# Side-chain swaps in a nanobody against a Pseudomonas DUF7693 protein

The target is a DUF7693 domain-containing protein from Pseudomonas.

Target sequence: MSEQMPLSAREVYQVLKDVAQGVRQLVVLSVCKTDLLTIRAEIDGWQLTLRNEEGSPLCCEYCMAPDGREGSLQHWHRCGTDPAAFLSGWEHSQLERALKNL

Starting nanobody, numbered sequentially along the chain: QVQLVESGGGLVQAGGSLRLSCAASGFTISSYNMAWFRRAPGKEREFVAAILGVYGRTYYADSVKGRFTISRDHAKNTVSLQMNSLRPEDTAVYYCAANRKVIINVHGENSFDYWGQGTRVTVSA

Computed backbone of the complex, before any changes:
């Protein structure tokens, strides 16, 4: 476990892109009741924490891949970006709209 | 025209078993997310089980895990709910539901577009 490579922002982007394009399914497990902006979700065994705040771009705060590798926004910022930043404007809109209709 | 028709409800003693069936028409279930919800007298409709997408990934409410099994039969275009070790608390009207959404909250009834009329299950002590 201690020598496992961290999950890259680009790997998480690919999973989110597939959801936006309709080739993978995202299942919402819970929405934080106190802020209503934090969403725990699963995509084919990928576990994600997403933040969908009006007026801000969709953000992926945390992800764990099926193989156990983890990534967080704090880590990805040290690497210069977050997974959602790679999405096209259309892909962002698809995800944000769907997540607001929960 | 999309229709969902539940069957298999009835009266059963605690500890018994029932198998519910949901016949879908107007669409092929393999391209849809399918779920069972239930409404006990005087209560809100609550999630029971779902079978999602092409791979058939399943989700269960904690109250039914290990006792209920959702399955589907693509040839008959039906979804079934095998209910074992039934308890009086399982007494409810059971509803079949469907949607095609890529992004879904399986616990939220608002995520589902199509609903059956329900089948009544009564579990006596």
């Amino acid at each position: 476990m201690s020598e496992q490579m961290p999950l890259s922002a680009r790997e998480v982007y690919q999973v989110l892109k597939d959801v936006a394009q309709g080739v993978r399914q995202l299942v919402v497990l819970s929405v934080c009741k106190t802020d209503l902006l934090t969403i725990r979700a699963e995509i084919d065994g990928w576990q994600l924490t997403l933040r969908n705040e009006e007026g801000s771009p969709l953000c992926c705060e945390y992800c764990m891949a099926p193989d156990g590798r983890e990534g967080s926004l704090q880590h990805w910022h040290r690497c210069g970006t977050d997974p959602a930043a790679f999405l096209s404007g259309w892909e962002h809109s698809q995800l944000e709209r769907a997540l607001k209709n929960l | 025209q999309v229709q969902l028709v539940e069957s298999g409800g009835g009266l059963v003693q605690a500890g018994g078993s029932l198998r519910l069936s949901c016949a879908a028409s107007g669409f092929t279930i393999s391209s849809y997310n399918m779920a069972w919800f239930r409404r006990a007298p005087g209560k809100e409709r609550e999630f029971v089980a779902a079978i999602l997408g092409v791979y058939g990934r399943t989700y269960y409410a904690d109250s039914v895990k290990g006792r209920f099994t959702i399955s589907r039969d693509h040839a008959k275009n039906t979804v079934s709910l095998q209910m074992n070790s039934l308890r009086p608390e399982d007494t409810a009207v059971y509803y079949c539901a469907a949607n095609r959404k890529v992004i879904i909250n399986v616990h939220g009834e608002n995520s589902f577009d199509y609903w059956g009329q329900g089948t009544r299950v009564t579990v006596s002590a």

All structures and binding effects here are computed predictions, not measurements.

## 1. G53S/N105Y

Q: Binder Gly53 in CDR2 grazes target Gln25, and binder Asn105 in CDR3 rests on target Val28. Does G53S/N105Y make the binder less sticky?

A: No, it is predicted to be far stickier and becomes the current lead. Ser53 hydrogen-bonds to target Gln25, which binder Leu52 and Val54 now also contact. Tyr105 spans target Val28 and Leu102, while binder Ile104 leaves target Val27. Either swap, or both, could supply the gain.

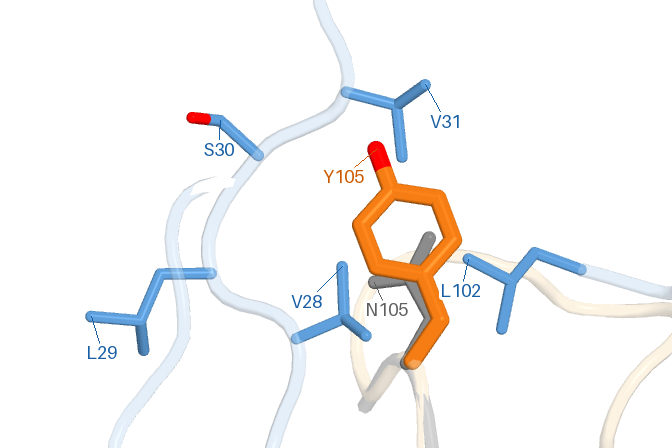
N105Y near target Val28, Val31 and Leu102, with the old side chain gray, the new one orange and the target blue. These views use one predicted model apiece and draw its polar contacts as dashes; some don't hold up in repeat predictions, and the text doesn't count them.

## 2. L52Y

Q: Binder Leu52 in CDR2 lies against target Gln25 and Val27. What does L52Y do to affinity?

A: It sharply reduces predicted affinity. The mutant cannot be placed reliably on the target, so its contacts are unknown. Tyrosine may be too bulky here.

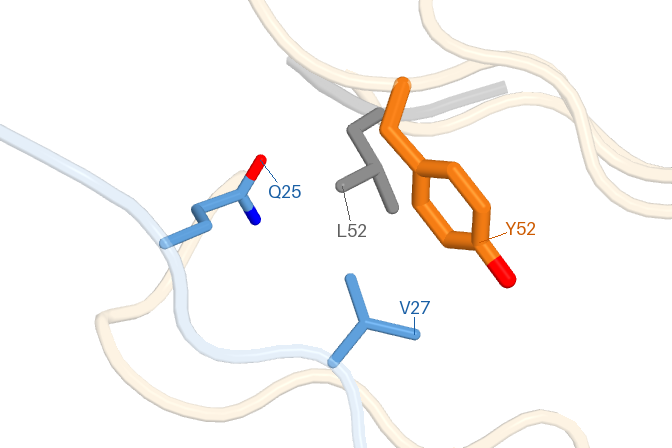
L52Y beside target Gln25 and Val27.

## 3. V102I/Y105P

Q: In CDR3, binder Val102 touches target Val19 and Gly22 and pairs backbones with Leu26. Binder Tyr105 meets target Val28 and Leu102. How does V102I/Y105P stack up against the current lead?

A: Far behind on predicted binding, with no dependable pose. Proline could distort the neighboring backbone pairing, or isoleucine could crowd its site, but the effects cannot be separated.

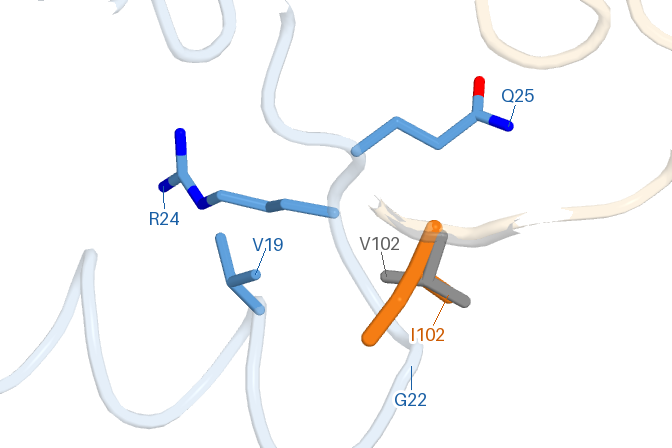
V102I near target Val19 and Gly22.

## 4. N33R

Q: Binder Asn33 in CDR1 hydrogen-bonds to target Gln25. Is the binder less sticky with N33R?

A: Yes, much less in the prediction, and its placement is uncertain. A long, charged arginine probably cannot fit where the short amide makes its bond.

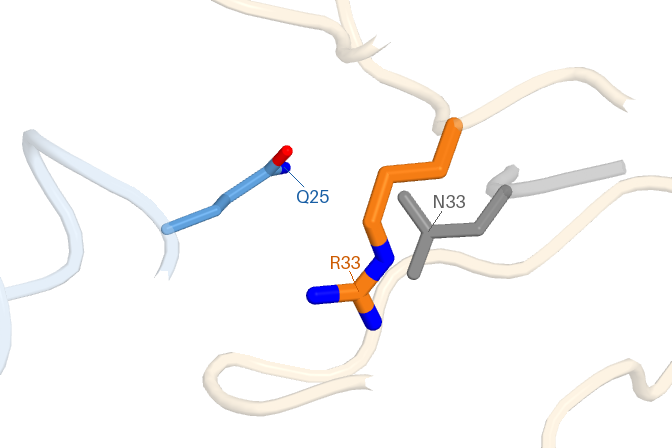
N33R beside target Gln25.

## 5. L52W/Y105F

Q: Binder Leu52 contacts target Gln25 and Val27, and binder Tyr105 contacts target Val28 and Leu102. What does L52W/Y105F do to affinity?

A: Predicted affinity falls steeply, and no trustworthy pose emerges. Crowding by tryptophan would agree with L52Y, so this mutant cannot tell us whether the Tyr105 hydroxyl matters.

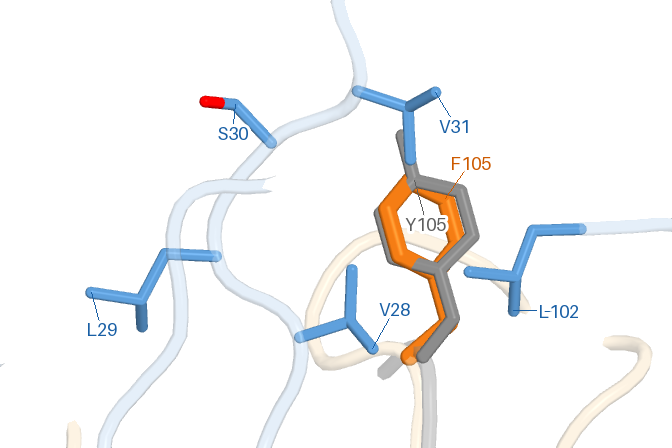
Y105F near target Val28, Val31 and Leu102.

## 6. I103L

Q: Binder Ile103 in CDR3 nestles among target Val19, Leu26, Leu95 and Ala98, where helices meet a strand. How does I103L compare with the current lead?

A: It is far behind on modelled binding. Leucine keeps target Leu26 and Ala98 but trades Val19 and Leu95 for Val28 and Leu99. The two side chains are similarly greasy, so the patch probably prefers isoleucine's shape, which branches closer to the backbone.

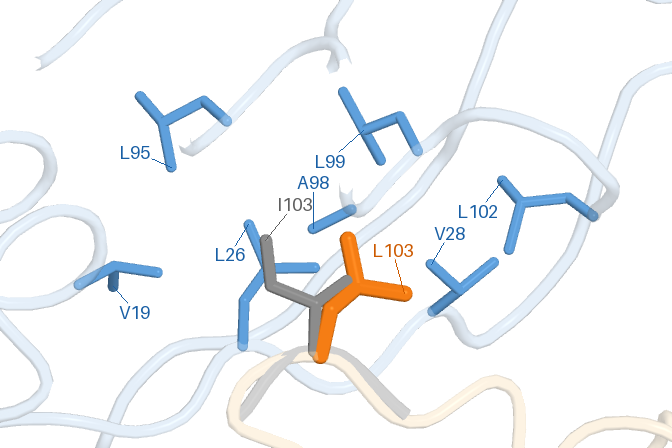
I103L among target Val19, Leu26, Val28, Leu95, Ala98 and Leu99.

## 7. Y55S

Q: Binder Tyr55 in CDR2 leans on Asp44 in a target loop. Does Y55S make the binder less sticky?

A: No, it is predicted to be stickier and becomes the current lead. Serine only brushes target Gln25 and Asp44, so new contacts do not explain the gain. Removing the ring may leave the charged aspartate better exposed to water.

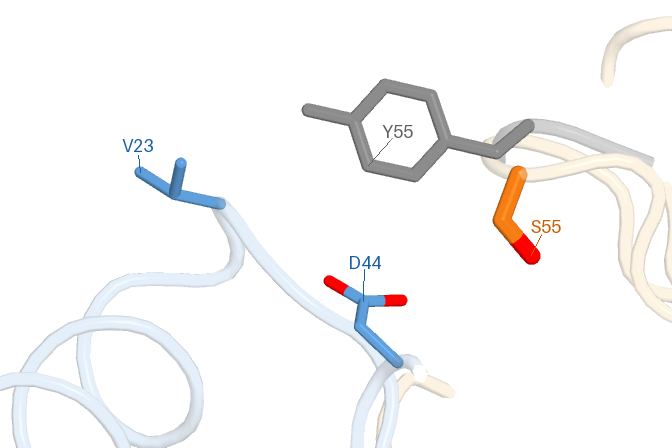
Y55S near target Val23 and Asp44.

## 8. Y105H

Q: In the current lead, binder Tyr105 reaches target Val31 as well as Val28 and Leu102. What does Y105H do to affinity?

A: It reduces predicted affinity. Histidine keeps only target Val28, although binder Val106 gains contact with target Val27. The smaller, more polar ring probably covers this hydrophobic surface less well.

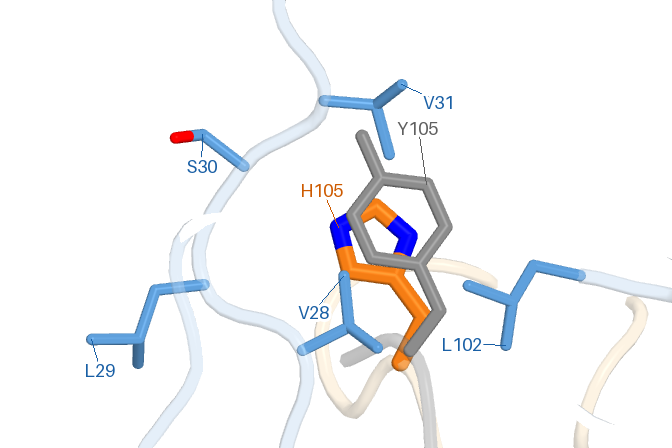
Y105H near target Val28, Val31 and Leu102.

## 9. Y105I

Q: Y105I puts a branched aliphatic chain in place of the binder ring that covers target Val28, Val31 and Leu102. How does it stack up against the current lead?

A: Far behind on predicted binding. Isoleucine holds target Val28 and Leu102 but misses Val31, and binder Tyr59 loses target Leu29. Gains elsewhere, including a salt bridge from binder Arg57 to target Glu42, do not compensate. Hydrophobicity without tyrosine's reach seems insufficient.

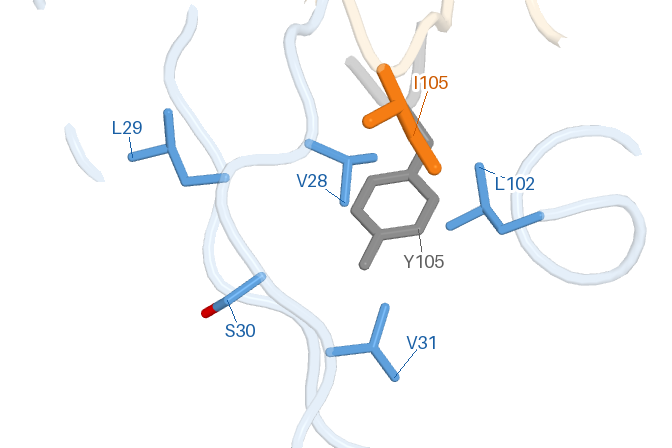
Y105I near target Val28, Val31 and Leu102.

## 10. V106P

Q: Binder Val106 in CDR3 only skims target Val27 and Val28. Is the binder less sticky with V106P?

A: No, it is stickier in the prediction and becomes the current lead. Proline settles against target Val27. Its ring restricts the backbone, which may also steady CDR3 in its bound shape.

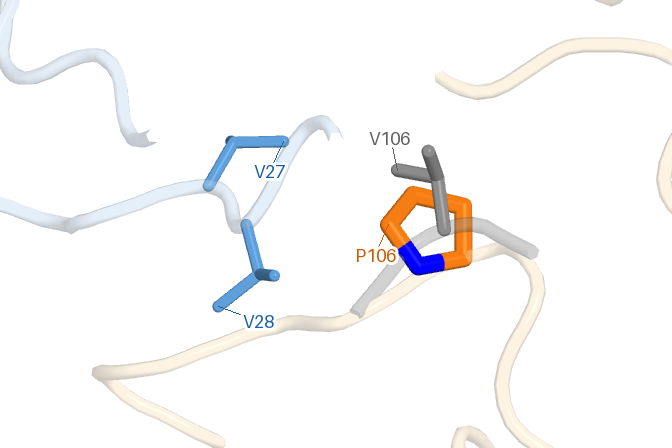
V106P beside target Val27 and Val28.

## 11. Y105W

Q: Binder Tyr105 still lies across target Val28, Val31 and Leu102. What does Y105W do to affinity?

A: It lowers computed affinity. Tryptophan retains target Val28 and Leu102 but loses Val31, while binder Ile103 picks up target Leu99. Even a larger ring misses part of the patch, suggesting that shape matters as well as size.

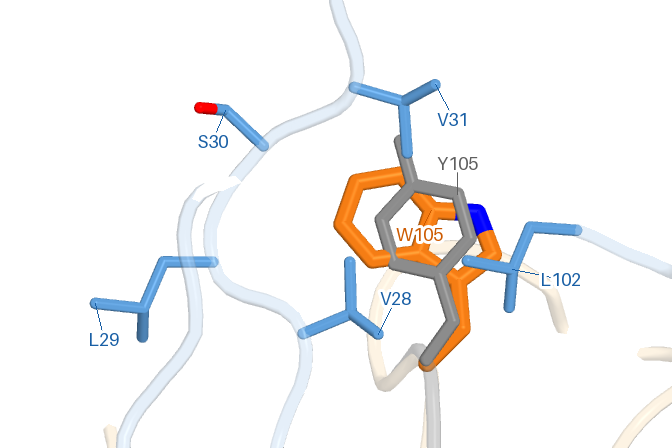
Y105W near target Val28, Val31 and Leu102.

## 12. N33L/V102E

Q: Binder Asn33 hydrogen-bonds to target Gln25, and binder Val102 sits against target Val19 and Gly22. Where does N33L/V102E stand against the current lead?

A: Far behind on predicted binding. Leucine cannot make the hydrogen bond, and glutamate keeps only the backbone pairing with target Leu26. Binder Tyr105 also loses target Val31. A greasy group at a polar site and a charge at a greasy site could each be costly.

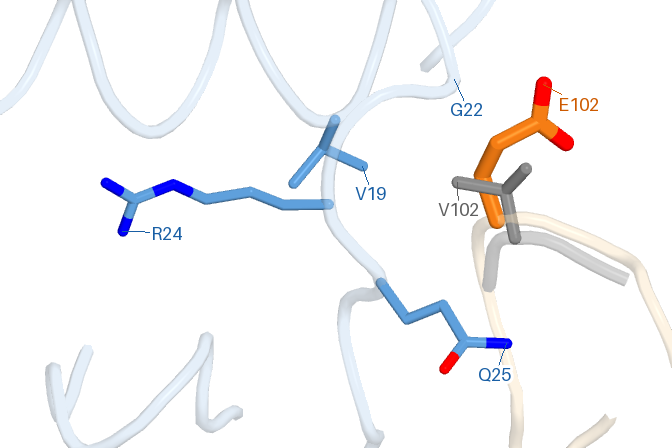
V102E near target Val19, Gly22 and Arg24.

## 13. Y105N

Q: Y105N restores the binder's starting asparagine where tyrosine meets target Val28, Val31 and Leu102. Does the binder become less sticky?

A: Yes, it is predicted to be far less sticky. Asparagine touches target Val28 and Leu102 but not Val31, and binder Tyr59 loses target Leu29. A small amide seems a poor match for this surface, suggesting that tyrosine contributes to the gain in mutant 1.

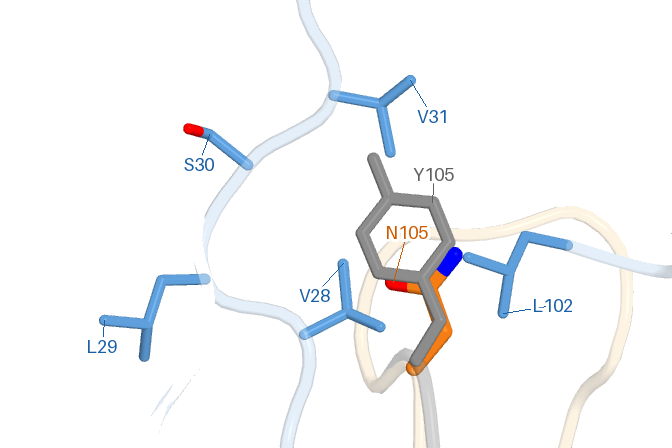
Y105N near target Val28, Val31 and Leu102.

## 14. N33Q

Q: N33Q lengthens the binder side chain that hydrogen-bonds to target Gln25 by one carbon. What does it do to affinity?

A: It greatly reduces predicted affinity. Glutamine makes only glancing contact with target Gln25, and binder Leu52, Arg57 and Tyr59 each lose some packing, though Arg57 gains a salt bridge to target Glu42. The amide apparently needs precise placement.

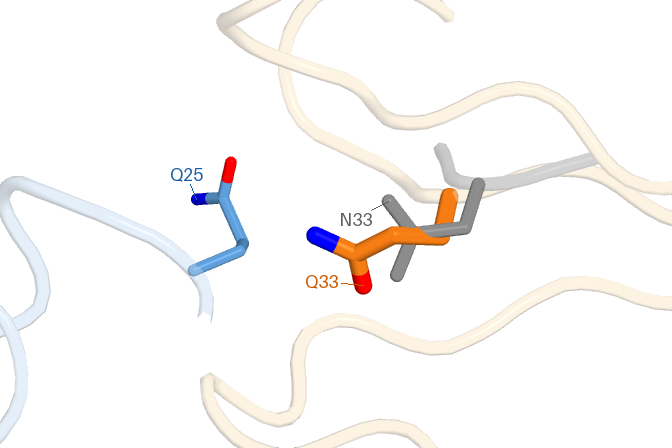
N33Q beside target Gln25.

## 15. Y59H/I103L

Q: Binder Tyr59 in CDR2 lies on target Val27, Leu29 and Glu42, hydrogen-bonding to the last. Binder Ile103 contacts target Val19, Leu26 and Ala98. How does Y59H/I103L compare with the current lead?

A: It falls far behind on modelled binding, without a reliable pose. I103L is already costly alone in mutant 6, so the share due to Y59H is unknown.

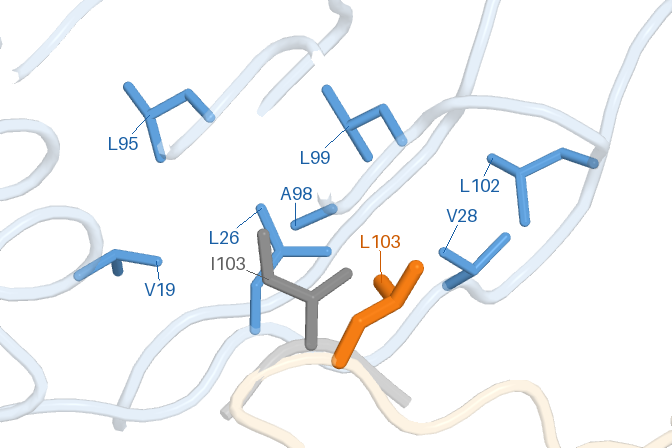
I103L among target Val19, Leu26, Leu95 and Ala98.

## 16. L52R/V102A

Q: Binder Leu52 touches target Gln25 and Val27, and binder Val102 touches target Val19 and Gly22. Does L52R/V102A make the binder less sticky?

A: Yes, far less by prediction, and the binder has no well-defined position. Arginine may bring charge into a snug site and alanine may leave a gap, but neither swap is tested alone.

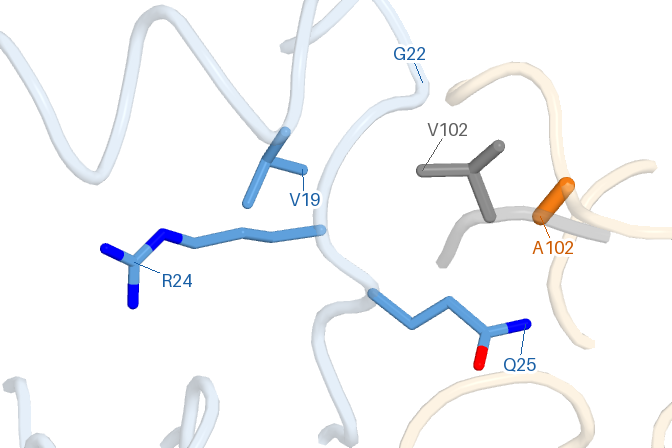
V102A, laid onto the earlier design's pose, near target Val19 and Gly22.

## 17. L52N

Q: L52N replaces the binder leucine next to target Gln25 and Val27 with a polar residue of similar size. What does it do to affinity?

A: Predicted affinity drops sharply, leaving the pose unresolved. Excess bulk cannot explain this loss, so the site probably needs both leucine's size and its nonpolar character.

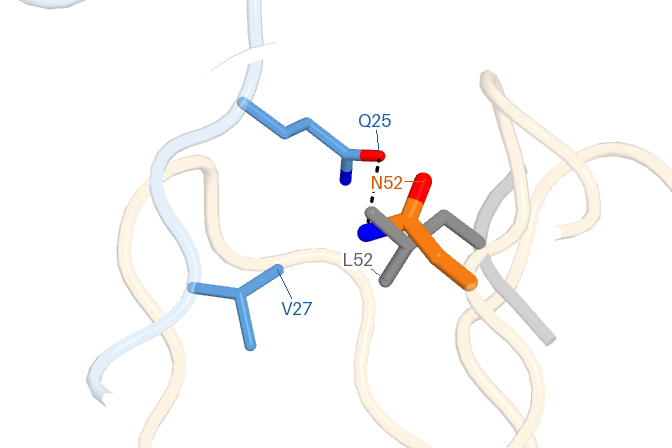
L52N beside target Gln25 and Val27.

## 18. Y105H

Q: Y105H again replaces the binder tyrosine on target Val28, Val31 and Leu102, now with binder Pro106 next door. How does it stack up against the current lead?

A: Far behind on predicted binding. Histidine reaches target Val28 and Leu102 but still misses Val31. Binder Tyr59 loses target Leu29, while binder Arg57 gains the salt bridge to target Glu42. The neighboring proline apparently cannot make up for the shorter, more polar ring.

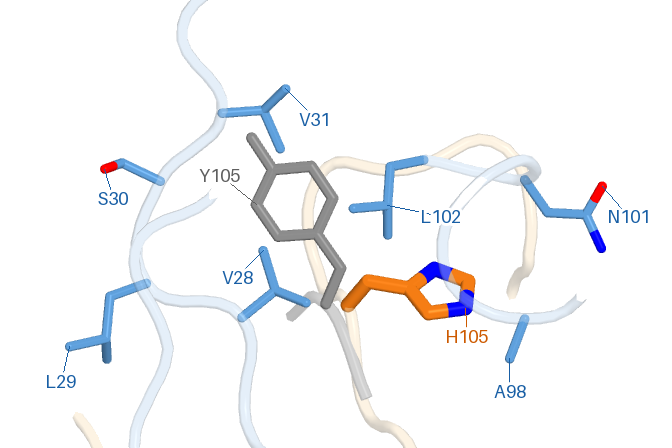
Y105H near target Val28, Val31, Ala98, Asn101 and Leu102.

## What this target wants from a binder

The best design overall is mutant 10, which carries G53S/Y55S/N105Y/V106P. It has a confidently modelled interface and is predicted to bind far better than the start.

Final sequence: QVQLVESGGGLVQAGGSLRLSCAASGFTISSYNMAWFRRAPGKEREFVAAILSVSGRTYYADSVKGRFTISRDHAKNTVSLQMNSLRPEDTAVYYCAANRKVIIYPHGENSFDYWGQGTRVTVSA

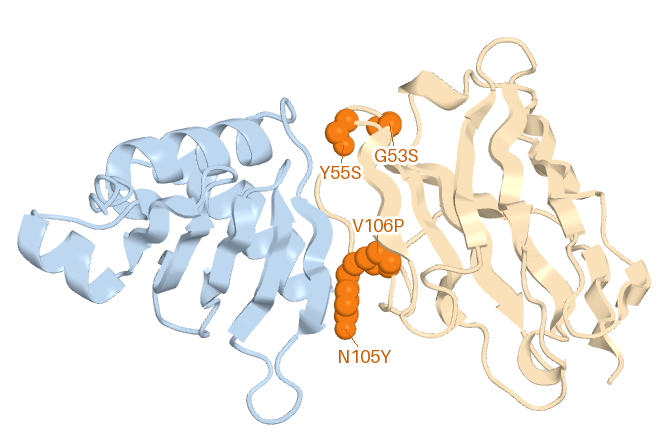
The final complex, with the target pale blue, the binder pale orange and side chains that differ from the start as orange spheres.

The predictions favor a CDR3 that pairs its backbone, through Val102 and Ile104, with the target strand at Leu26 and Val28, and surrounds that pairing with well-fitted hydrophobic groups. Binder position 103 prefers isoleucine to leucine against target Val19, Leu26 and Ala98. At binder position 105, tyrosine beats histidine, isoleucine, tryptophan and asparagine, none of which reaches target Val31. Proline suits binder position 106, against target Val27.

They also favor short polar side chains around target Gln25, which hydrogen-bonds with binder Asn33 and Ser53 and with the backbones of binder Val54 and Lys101. Nearby, binder position 52 does best with the medium-sized, nonpolar leucine, and position 55 prefers serine to tyrosine. Binder Tyr59 and Val102 look worth keeping for their contacts, though neither is changed alone.

The changes to avoid, by these predictions, are longer side chains at binder position 33, bulky or polar ones at 52, altered branching at 103 and incomplete coverage by 105. An added contact is no guarantee either: the salt bridge from binder Arg57 to target Glu42 appears in several mutants predicted to bind far worse and is absent from the best design.